# A minibinder against a bacterial DUF4326 domain protein

The starting design was a 63-residue minibinder modelled against a bacterial DUF4326 domain-containing protein. All structures and changes in binding described here were computed, and none was checked by measurement.

Target sequence: MIAIGTDSVLRAPRRIQLSRARGWRMPGGARKVDRTTRWGNPWRIWQDPIDRLWRLDYGPLDGGVLAFRTRNFAAEEAVRLYRLWVIGRGIDYTPLAGWNLACWCLLPELGYPDRCHAAVLLELANPT

Starting design: QKQYSLSAEDLDAIAMKFLEKNKKKKKDDSEDSEKKLAKDFLKIVKDYLKENGLPKDDKVIIQ

This is the structural model for those sequences.
């Protein structure tokens, strides 16, 4: 059971999309998990300007050997690799328990998977 | 520039090799450590291509 203030109803933590729009501010009860934090996804996807395929690399190097036909396929692989990485490296996600998690990734349409590493962190930090 | 197709099984094999190699290392947040990990990943991908009869310097397409 989690109680958050007198004016709140118990809610499962959710994913927030960061914005640079004028007037936007972080909702209460949210923490960033973008690449400025230790929880950022080191797996990068990028679109090759020549063949327009979506490349996937670890970290700062643009090796570009692995390519995907769509952004969604590349993002799915980046999230799958993130899950293995956070578990295998023992990245401490326990401080994130109970927090809404914010990242720049677009929010998914209702009923569709969230292709953001924040979804992995929500799951791992808030086991059922 | 040649393009080759890899299966989901190939991706799983690459991921497992990278994870196993990194499971034995201490955490390190330095920029040099991140570059080393990036080089390790790229080497594992290229070695996998070579082991499976594909040119390691070509780009591959995953379905």
């Amino acid at each position: 059971m989690i109680a958050i203030g007198t004016d709140s109803v118990l809610r499962a933590p959710r994913r927030i999309q960061l914005s640079r729009a004028r007037g936007w501010r972080m909702p209460g009860g949210a923490r960033k998990v973008d690449r400025t934090t230790r929880w950022g996804n080191p797996w990068r996807i990028w679109q090759d300007p020549i063949d327009r395929l979506w490349r996937l690399d670890y970290g700062p190097l643009d090796g570009g050997v692995l390519a995907f036909r769509t952004r969604n396929f590349a993002a799915e692989e980046a999230v799958r690799l993130y899950r293995l990485w956070v578990i295998g490296r023992g990245i401490d996600y326990t401080p994130l328990a109970g927090w809404n998690l914010a990242c720049w990734c677009l929010l998914p349409e209702l009923g569709y998977p969230d292709r953001c590493h924040a979804a992995v962190l929500l799951e791992l930090a808030n086991p059922t | 520039q040649k393009q080759y197709s890899l299966s989901a099984e190939d991706l799983d094999a690459i991921a497992m090799k990278f994870l196993e190699k990194n499971k034995k290392k201490k955490k390190d947040d330095s920029e040099d450590s991140e570059k080393k990990l990036a080089k390790d990943f790229l080497k594992i991908v290229k070695d996998y291509l070579k082991e499976n009869g594909l040119p390691k310097d070509d780009k591959v397409i995953i379905q």

The binder's first helix lay along the target's Glu77 to Gly88, with binder Asp12 forming a salt bridge to target Arg80. Its second helix covered the target's Trp43, Tyr58, Leu61 and Val65, and its C-terminal strand made backbone hydrogen bonds to the target's Val65 and Ala67. Each candidate carried replacements in the binder and was compared with the running best, initially this design.

## The second helix and the paired strand

In Glu34→Met/Lys59→Tyr/Gln63→Asp, the original Glu34 hydrogen-bonded to target Tyr58, Lys59 sat near the like-charged target Arg55, and Gln63 grazed target Phe73. The candidate was far inferior by the score and had no reliable docking position. Losing the hydrogen bond may have mattered, but the three effects could not be separated.

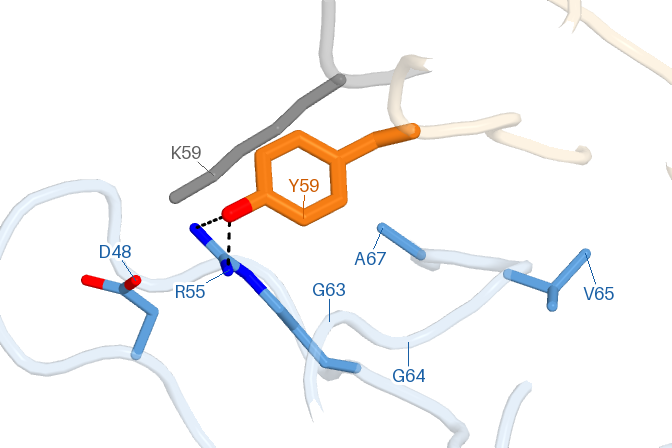
Lys59→Tyr near target Arg55, Val65 and Ala67, with the old side chain gray, the new one orange and target residues blue. Here and below, any dashes link polar atoms that lie close in one sampled model; some don't hold up in repeat predictions, and the text doesn't count them.

Phe41→Tyr/Ile62→Asn altered a ring resting on the target's Trp43, Tyr58 and Leu66, and a strand residue touching its Leu66 and Phe68. Predicted binding fell sharply, and the complex could not be modelled with confidence. Both replacements brought polar groups to hydrophobic surfaces, a plausible cost.

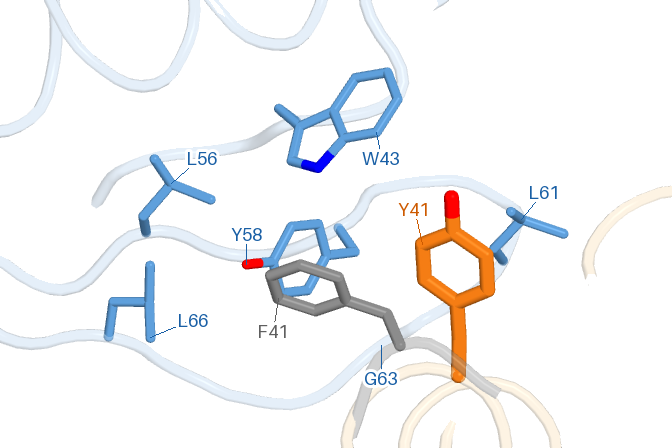
Phe41→Tyr among target Trp43, Tyr58 and Leu66.

Leu49→Ala/Ile62→Met changed Ile62 again, along with a leucine that brushed target Val65. The score was essentially unchanged. Ala49 made no lasting contact, while Met62 kept target Phe68 and binder Lys46 reached target Val65. Position 62 apparently accepted another hydrophobic side chain.

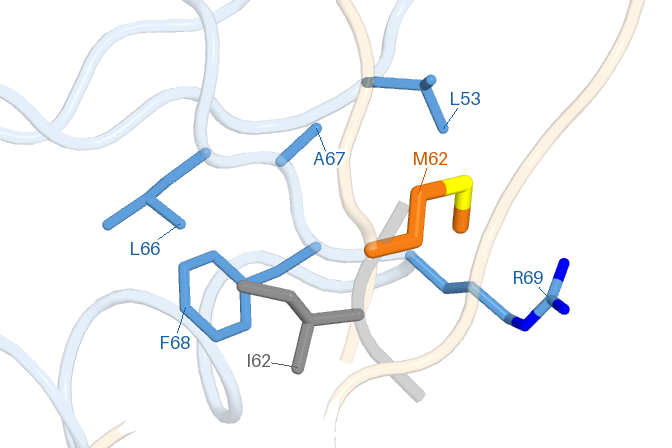
Ile62→Met beside target Leu66 and Phe68.

Before Ala38→Met/Ile61→Asn, the alanine nestled against target Tyr58 and Leu61, and the isoleucine against target Leu53 and Arg69. This pair was predicted to diminish binding greatly, with no dependable placement. Methionine may have crowded the helix, or asparagine may have weakened the strand's packing.

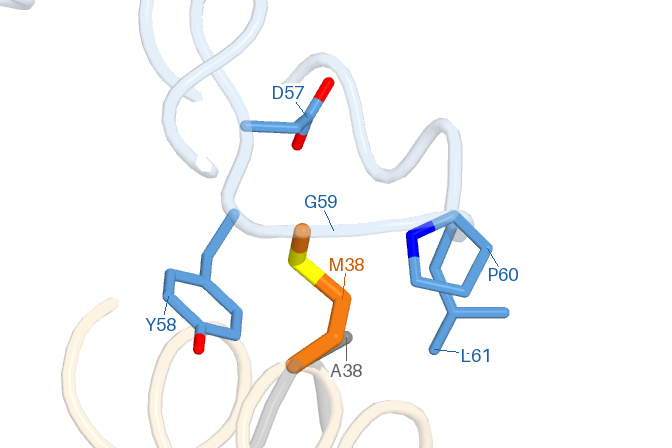
Ala38→Met, laid onto the earlier design's pose, near target Tyr58 and Leu61.

Leu42→Ile/Lys59→Ile replaced a leucine on target Gly63 and Val65 and the lysine near target Arg55. The candidate proved superior by the score and became the running best. Ile42 kept only Gly63, while Ile59 met target Leu53. Binder Lys46 gained target Val65, though binder Val60 lost its backbone bond there. Trading charge repulsion for a hydrophobic contact probably helped, but neither replacement was tried alone.

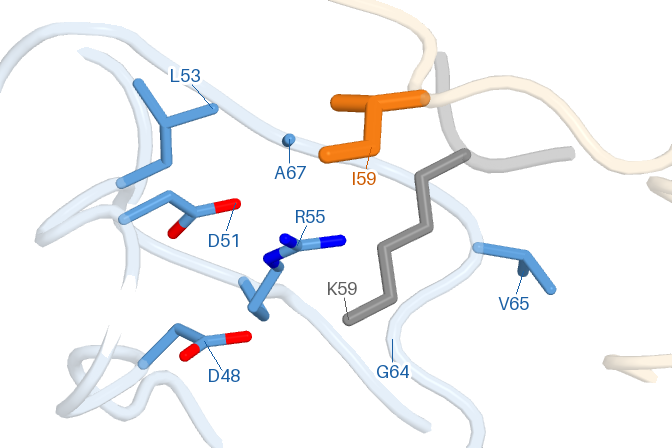
Lys59→Ile near target Leu53 and Arg55.

## Around the target's Trp85 and Tyr58

In Asn22→Leu/Lys27→Gly/Val60→Leu, Asn22 had hydrogen-bonded to target Arg89, Lys27 to that residue's backbone, and Val60 to the backbone of target Ala67. The trio was predicted to boost binding and was carried forward. Leu22 settled on the target's Trp85, Gly88 and Arg89, whereas Gly27 and Leu60 kept only faint contacts. Covering the tryptophan was a likely benefit, although new contacts from binder Met16, Lys26 and Ile42 may have contributed.

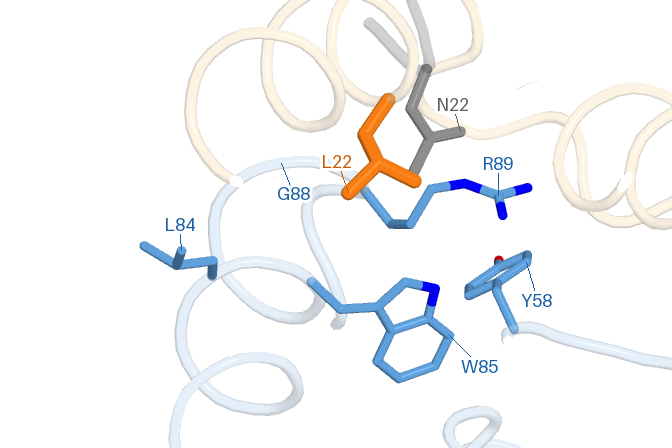
Asn22→Leu beside target Trp85, Gly88 and Arg89.

Phe18→Val/Leu22→Trp changed that leucine and a ring lying on target Trp43 and Tyr58. By the score, it was much inferior. Val18 retained only Trp43, and Trp22 moved onto the target's Trp43, Tyr58 and Trp85, leaving Gly88 and Arg89. The new ring seemingly could not substitute for the original pair.

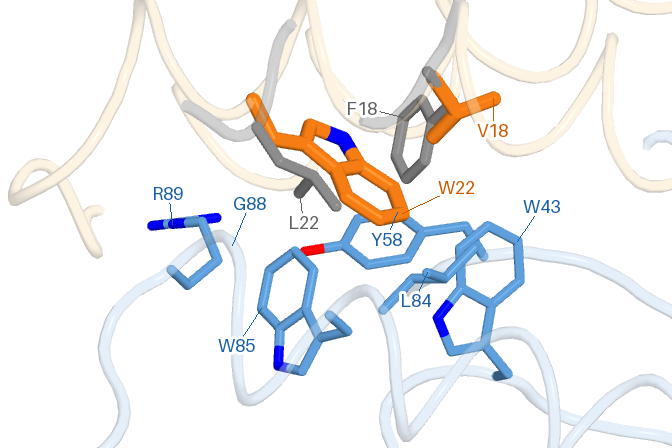
Leu22→Trp/Phe18→Val among target Trp43, Tyr58 and Trp85.

Ahead of Glu34→Lys/Ile61→Leu, the glutamate touched and hydrogen-bonded to target Tyr58 and formed a salt bridge with target Arg89, while Ile61 skimmed target Ala67 and Arg69. Predicted binding held about level, so the running best stayed. Lys34 lay on target Tyr58 and Trp85, and Leu61 sat closer to Ala67 and Arg69. The added packing may have offset the lost polar bonds.

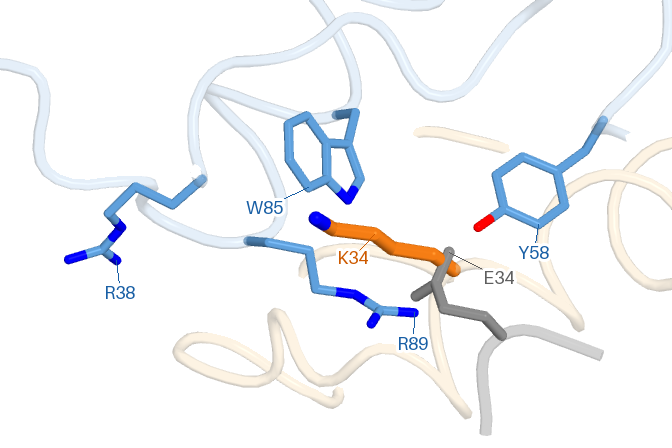
Glu34→Lys near target Tyr58, Trp85 and Arg89.

Phe41→Met/Ile61→Leu paired the same strand replacement with removal of the ring on target Trp43, Tyr58 and Leu66. The result was far inferior by the score. Met41 lost Leu66 and other second-helix contacts disappeared, although Leu61 gained a backbone bond to target Ala67 and a contact with Phe68. Since Leu61 had just been tolerated, the missing ring was the likelier cause.

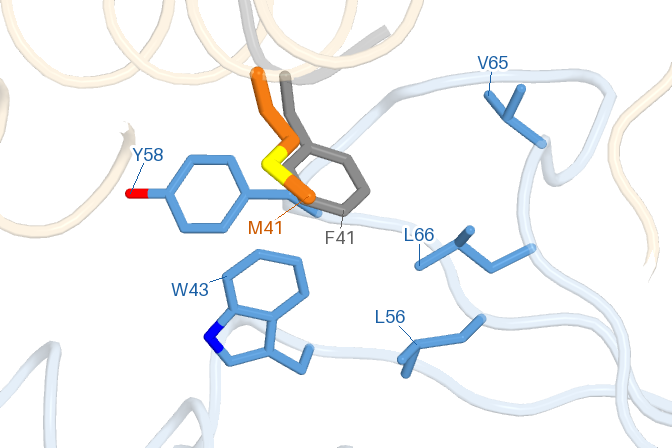
Phe41→Met beside target Trp43, Tyr58 and Leu66.

Leu22→Ile/Glu34→Val involved the leucine on target Trp85, Gly88 and Arg89 and the glutamate linking target Tyr58 and Arg89. A large drop in binding was predicted. Ile22 kept the same partners, but Val34 touched only Trp85. Valine was perhaps too short to reach Tyr58, and both β-branched residues suit helices less well.

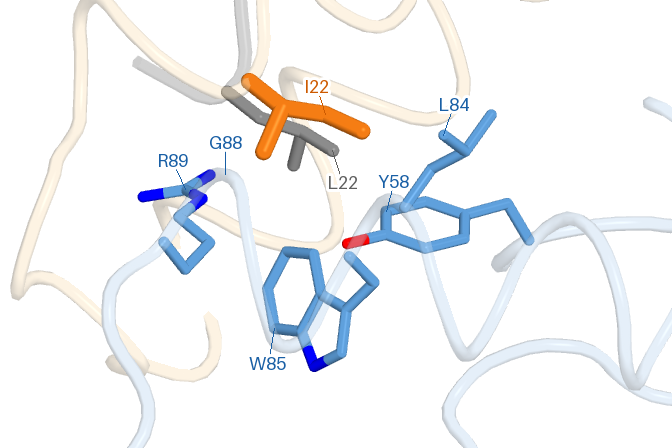
Leu22→Ile near target Trp85, Gly88 and Arg89.

Ala38→Ile/Val45→Leu enlarged residues resting on target Tyr58 and Leu61, and on target Val65 and Leu66, respectively. It was predicted to diminish binding severely. Leu45 kept its partners, while Ile38 exchanged Leu61 for target Trp85 and binder Phe18 came off Tyr58. The added bulk may have displaced the helices.

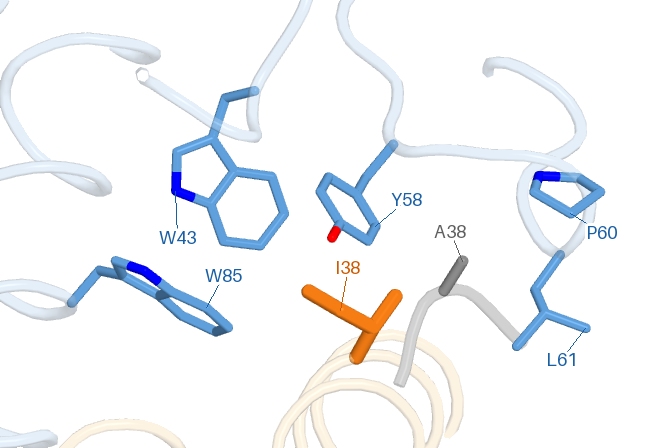
Ala38→Ile among target Tyr58, Leu61 and Trp85.

## The periphery and the central aromatic patch

Leu6→Val/Ile61→Phe changed two light contacts, the first with target Leu66 and the second with target Ala67 and Arg69. The score barely moved. Phe61 spread over the target's Leu53, Ala67, Phe68 and Arg69, while Val6 and binder Leu11 lost touch with Leu66. Gains and losses may have cancelled.

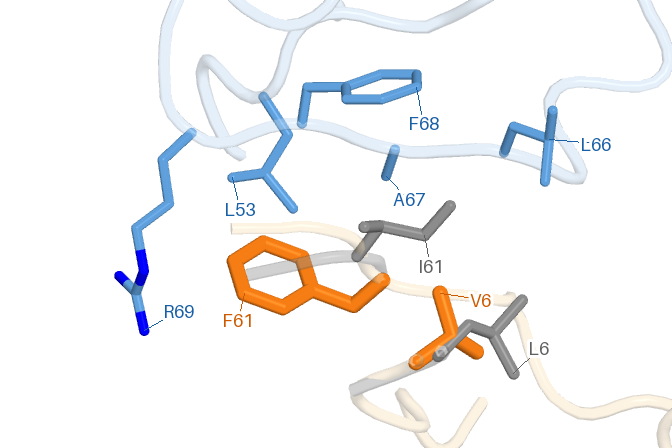
Ile61→Phe/Leu6→Val with target Leu53, Leu66, Phe68 and Arg69.

In Ala15→Glu/Leu37→Ile, the alanine had lightly touched target Arg80, Leu81 and Leu84, and the leucine had rested on target Tyr58. The candidate came out inferior by the score. Ile37 kept Tyr58 and added target Arg89. Glu15 met both leucines but sat near target Glu77, and binder Asp12 lost its salt bridge, suggesting an electrostatic penalty.

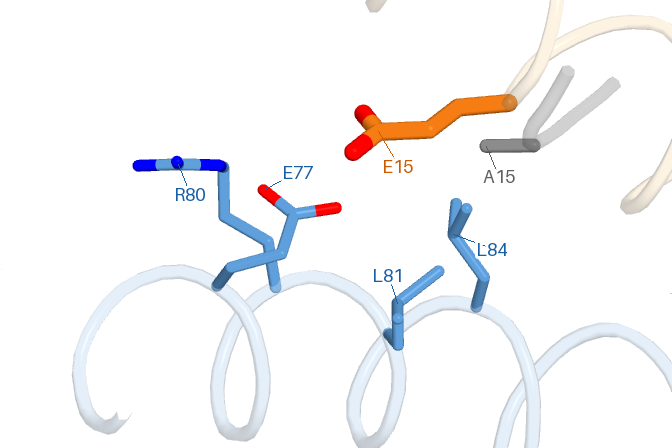
Ala15→Glu near target Glu77, Arg80, Leu81 and Leu84.

Lys35→Tyr/Phe41→Lys/Leu60→Trp combined a change to the ring on target Trp43, Tyr58 and Leu66 with changes at faint contacts, Lys35 with target Pro60 and Leu61, and Leu60 with target Ala67. Predicted binding dropped steeply, and no trustworthy arrangement emerged. Burying a charge at position 41 was one likely problem.

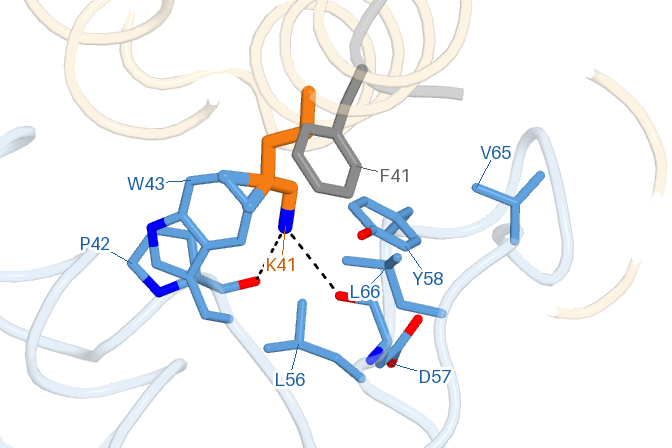
Phe41→Lys among target Trp43, Tyr58 and Leu66.

Ala15→Gly/Asp28→Glu trimmed the alanine near target Arg80, Leu81 and Leu84 and lengthened a loop residue with a backbone hydrogen bond to target Arg89. No real change in binding was predicted. Both positions kept their contacts, which probably depended little on these side chains.

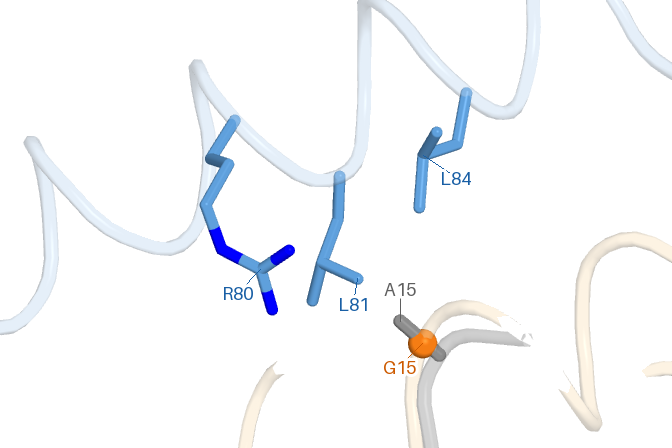
Ala15→Gly beside target Arg80, Leu81 and Leu84.

## The binder's loop and the second helix

Asp29→Ile/Glu34→Lys replaced a loop aspartate grazing target Arg89 and the glutamate bonded to target Tyr58 and Arg89. Superior by the score, it became the running best. The binder shifted, placing Ile29 on target Trp85 and Ile91, and Lys34 on target Pro42, Tyr58 and Trp85. The first helix gained contacts with target Leu81 and Ile87 but lost the Arg80 salt bridge. Lys34 had brought no gain alongside Leu61, so Ile29's hydrophobic packing, alone or with the lysine, was the likely reason.

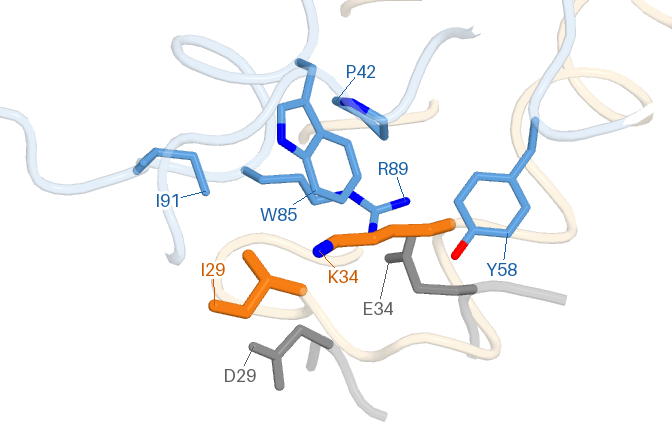
Glu34→Lys/Asp29→Ile among target Pro42, Tyr58, Trp85 and Ile91.

Ala38→His/Ile61→Leu started from this shifted pose, where Ala38 touched target Asp57 and Leu61, and Ile61 touched target Val65 and Leu66 while making backbone bonds to Val65 and Ala67. The pair was predicted to diminish binding heavily, and its placement was uncertain. Crowding at position 38 again seemed plausible, though Leu61 had been tolerated only before the shift.

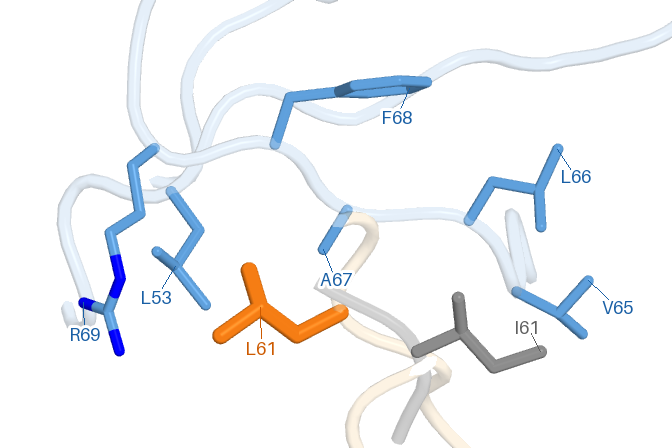
Ile61→Leu near target Val65, Leu66 and Ala67.

In Asp28→Glu/Lys34→Arg/Lys35→Pro, Asp28 had a salt bridge and a backbone bond to target Arg89, Lys34 lay on target Pro42, Tyr58 and Trp85, and Lys35 on Tyr58. The candidate was greatly inferior by the score and yielded no credible complex. Proline may have disrupted the helix, though its effect was not isolated.

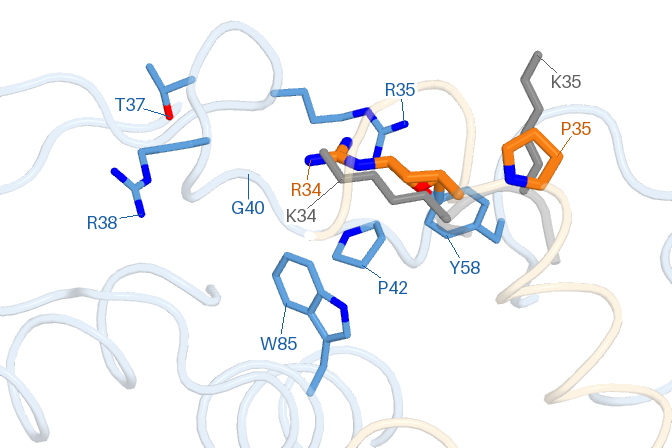
Lys34→Arg/Lys35→Pro near target Arg38, Pro42, Tyr58 and Trp85.

## What the predictions favored

The overall best design carried Asn22→Leu/Lys27→Gly/Asp29→Ile/Glu34→Lys/Leu42→Ile/Lys59→Ile/Val60→Leu. It was far superior to the start by the score, and its interface was modelled with confidence.

Final design: QKQYSLSAEDLDAIAMKFLEKLKKKKGDISEDSKKKLAKDFIKIVKDYLKENGLPKDDILIIQ

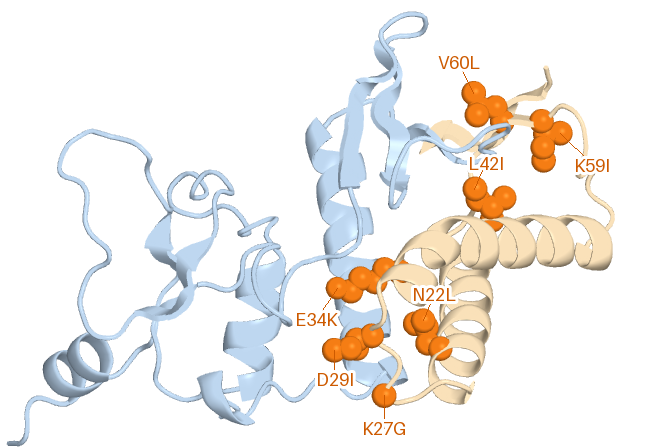
The final complex, with the target pale blue, the binder pale orange and side chains that differ from the start as orange spheres.

The predictions favored hydrophobic cover for the target's Trp43, Tyr58 and Trp85. That meant phenylalanines at binder positions 18 and 41 against Trp43, Leu22 and Ile29 on Trp85, and the long Lys34 across Tyr58 and Trp85. They also favored a small residue at 38, loop hydrogen bonds to target Arg89, and backbone pairing along target Val65 to Arg69, with hydrophobic side chains at binder positions 59, 61 and 62.

Because replacements always came in groups, the warnings were inferences. The predictions argued against replacing Phe18 or Phe41, enlarging Ala38, shortening position 34 to valine, putting asparagine at 61 or 62, or introducing proline at 35. They also disfavored placing like charges beside the target's Arg55 or Glu77.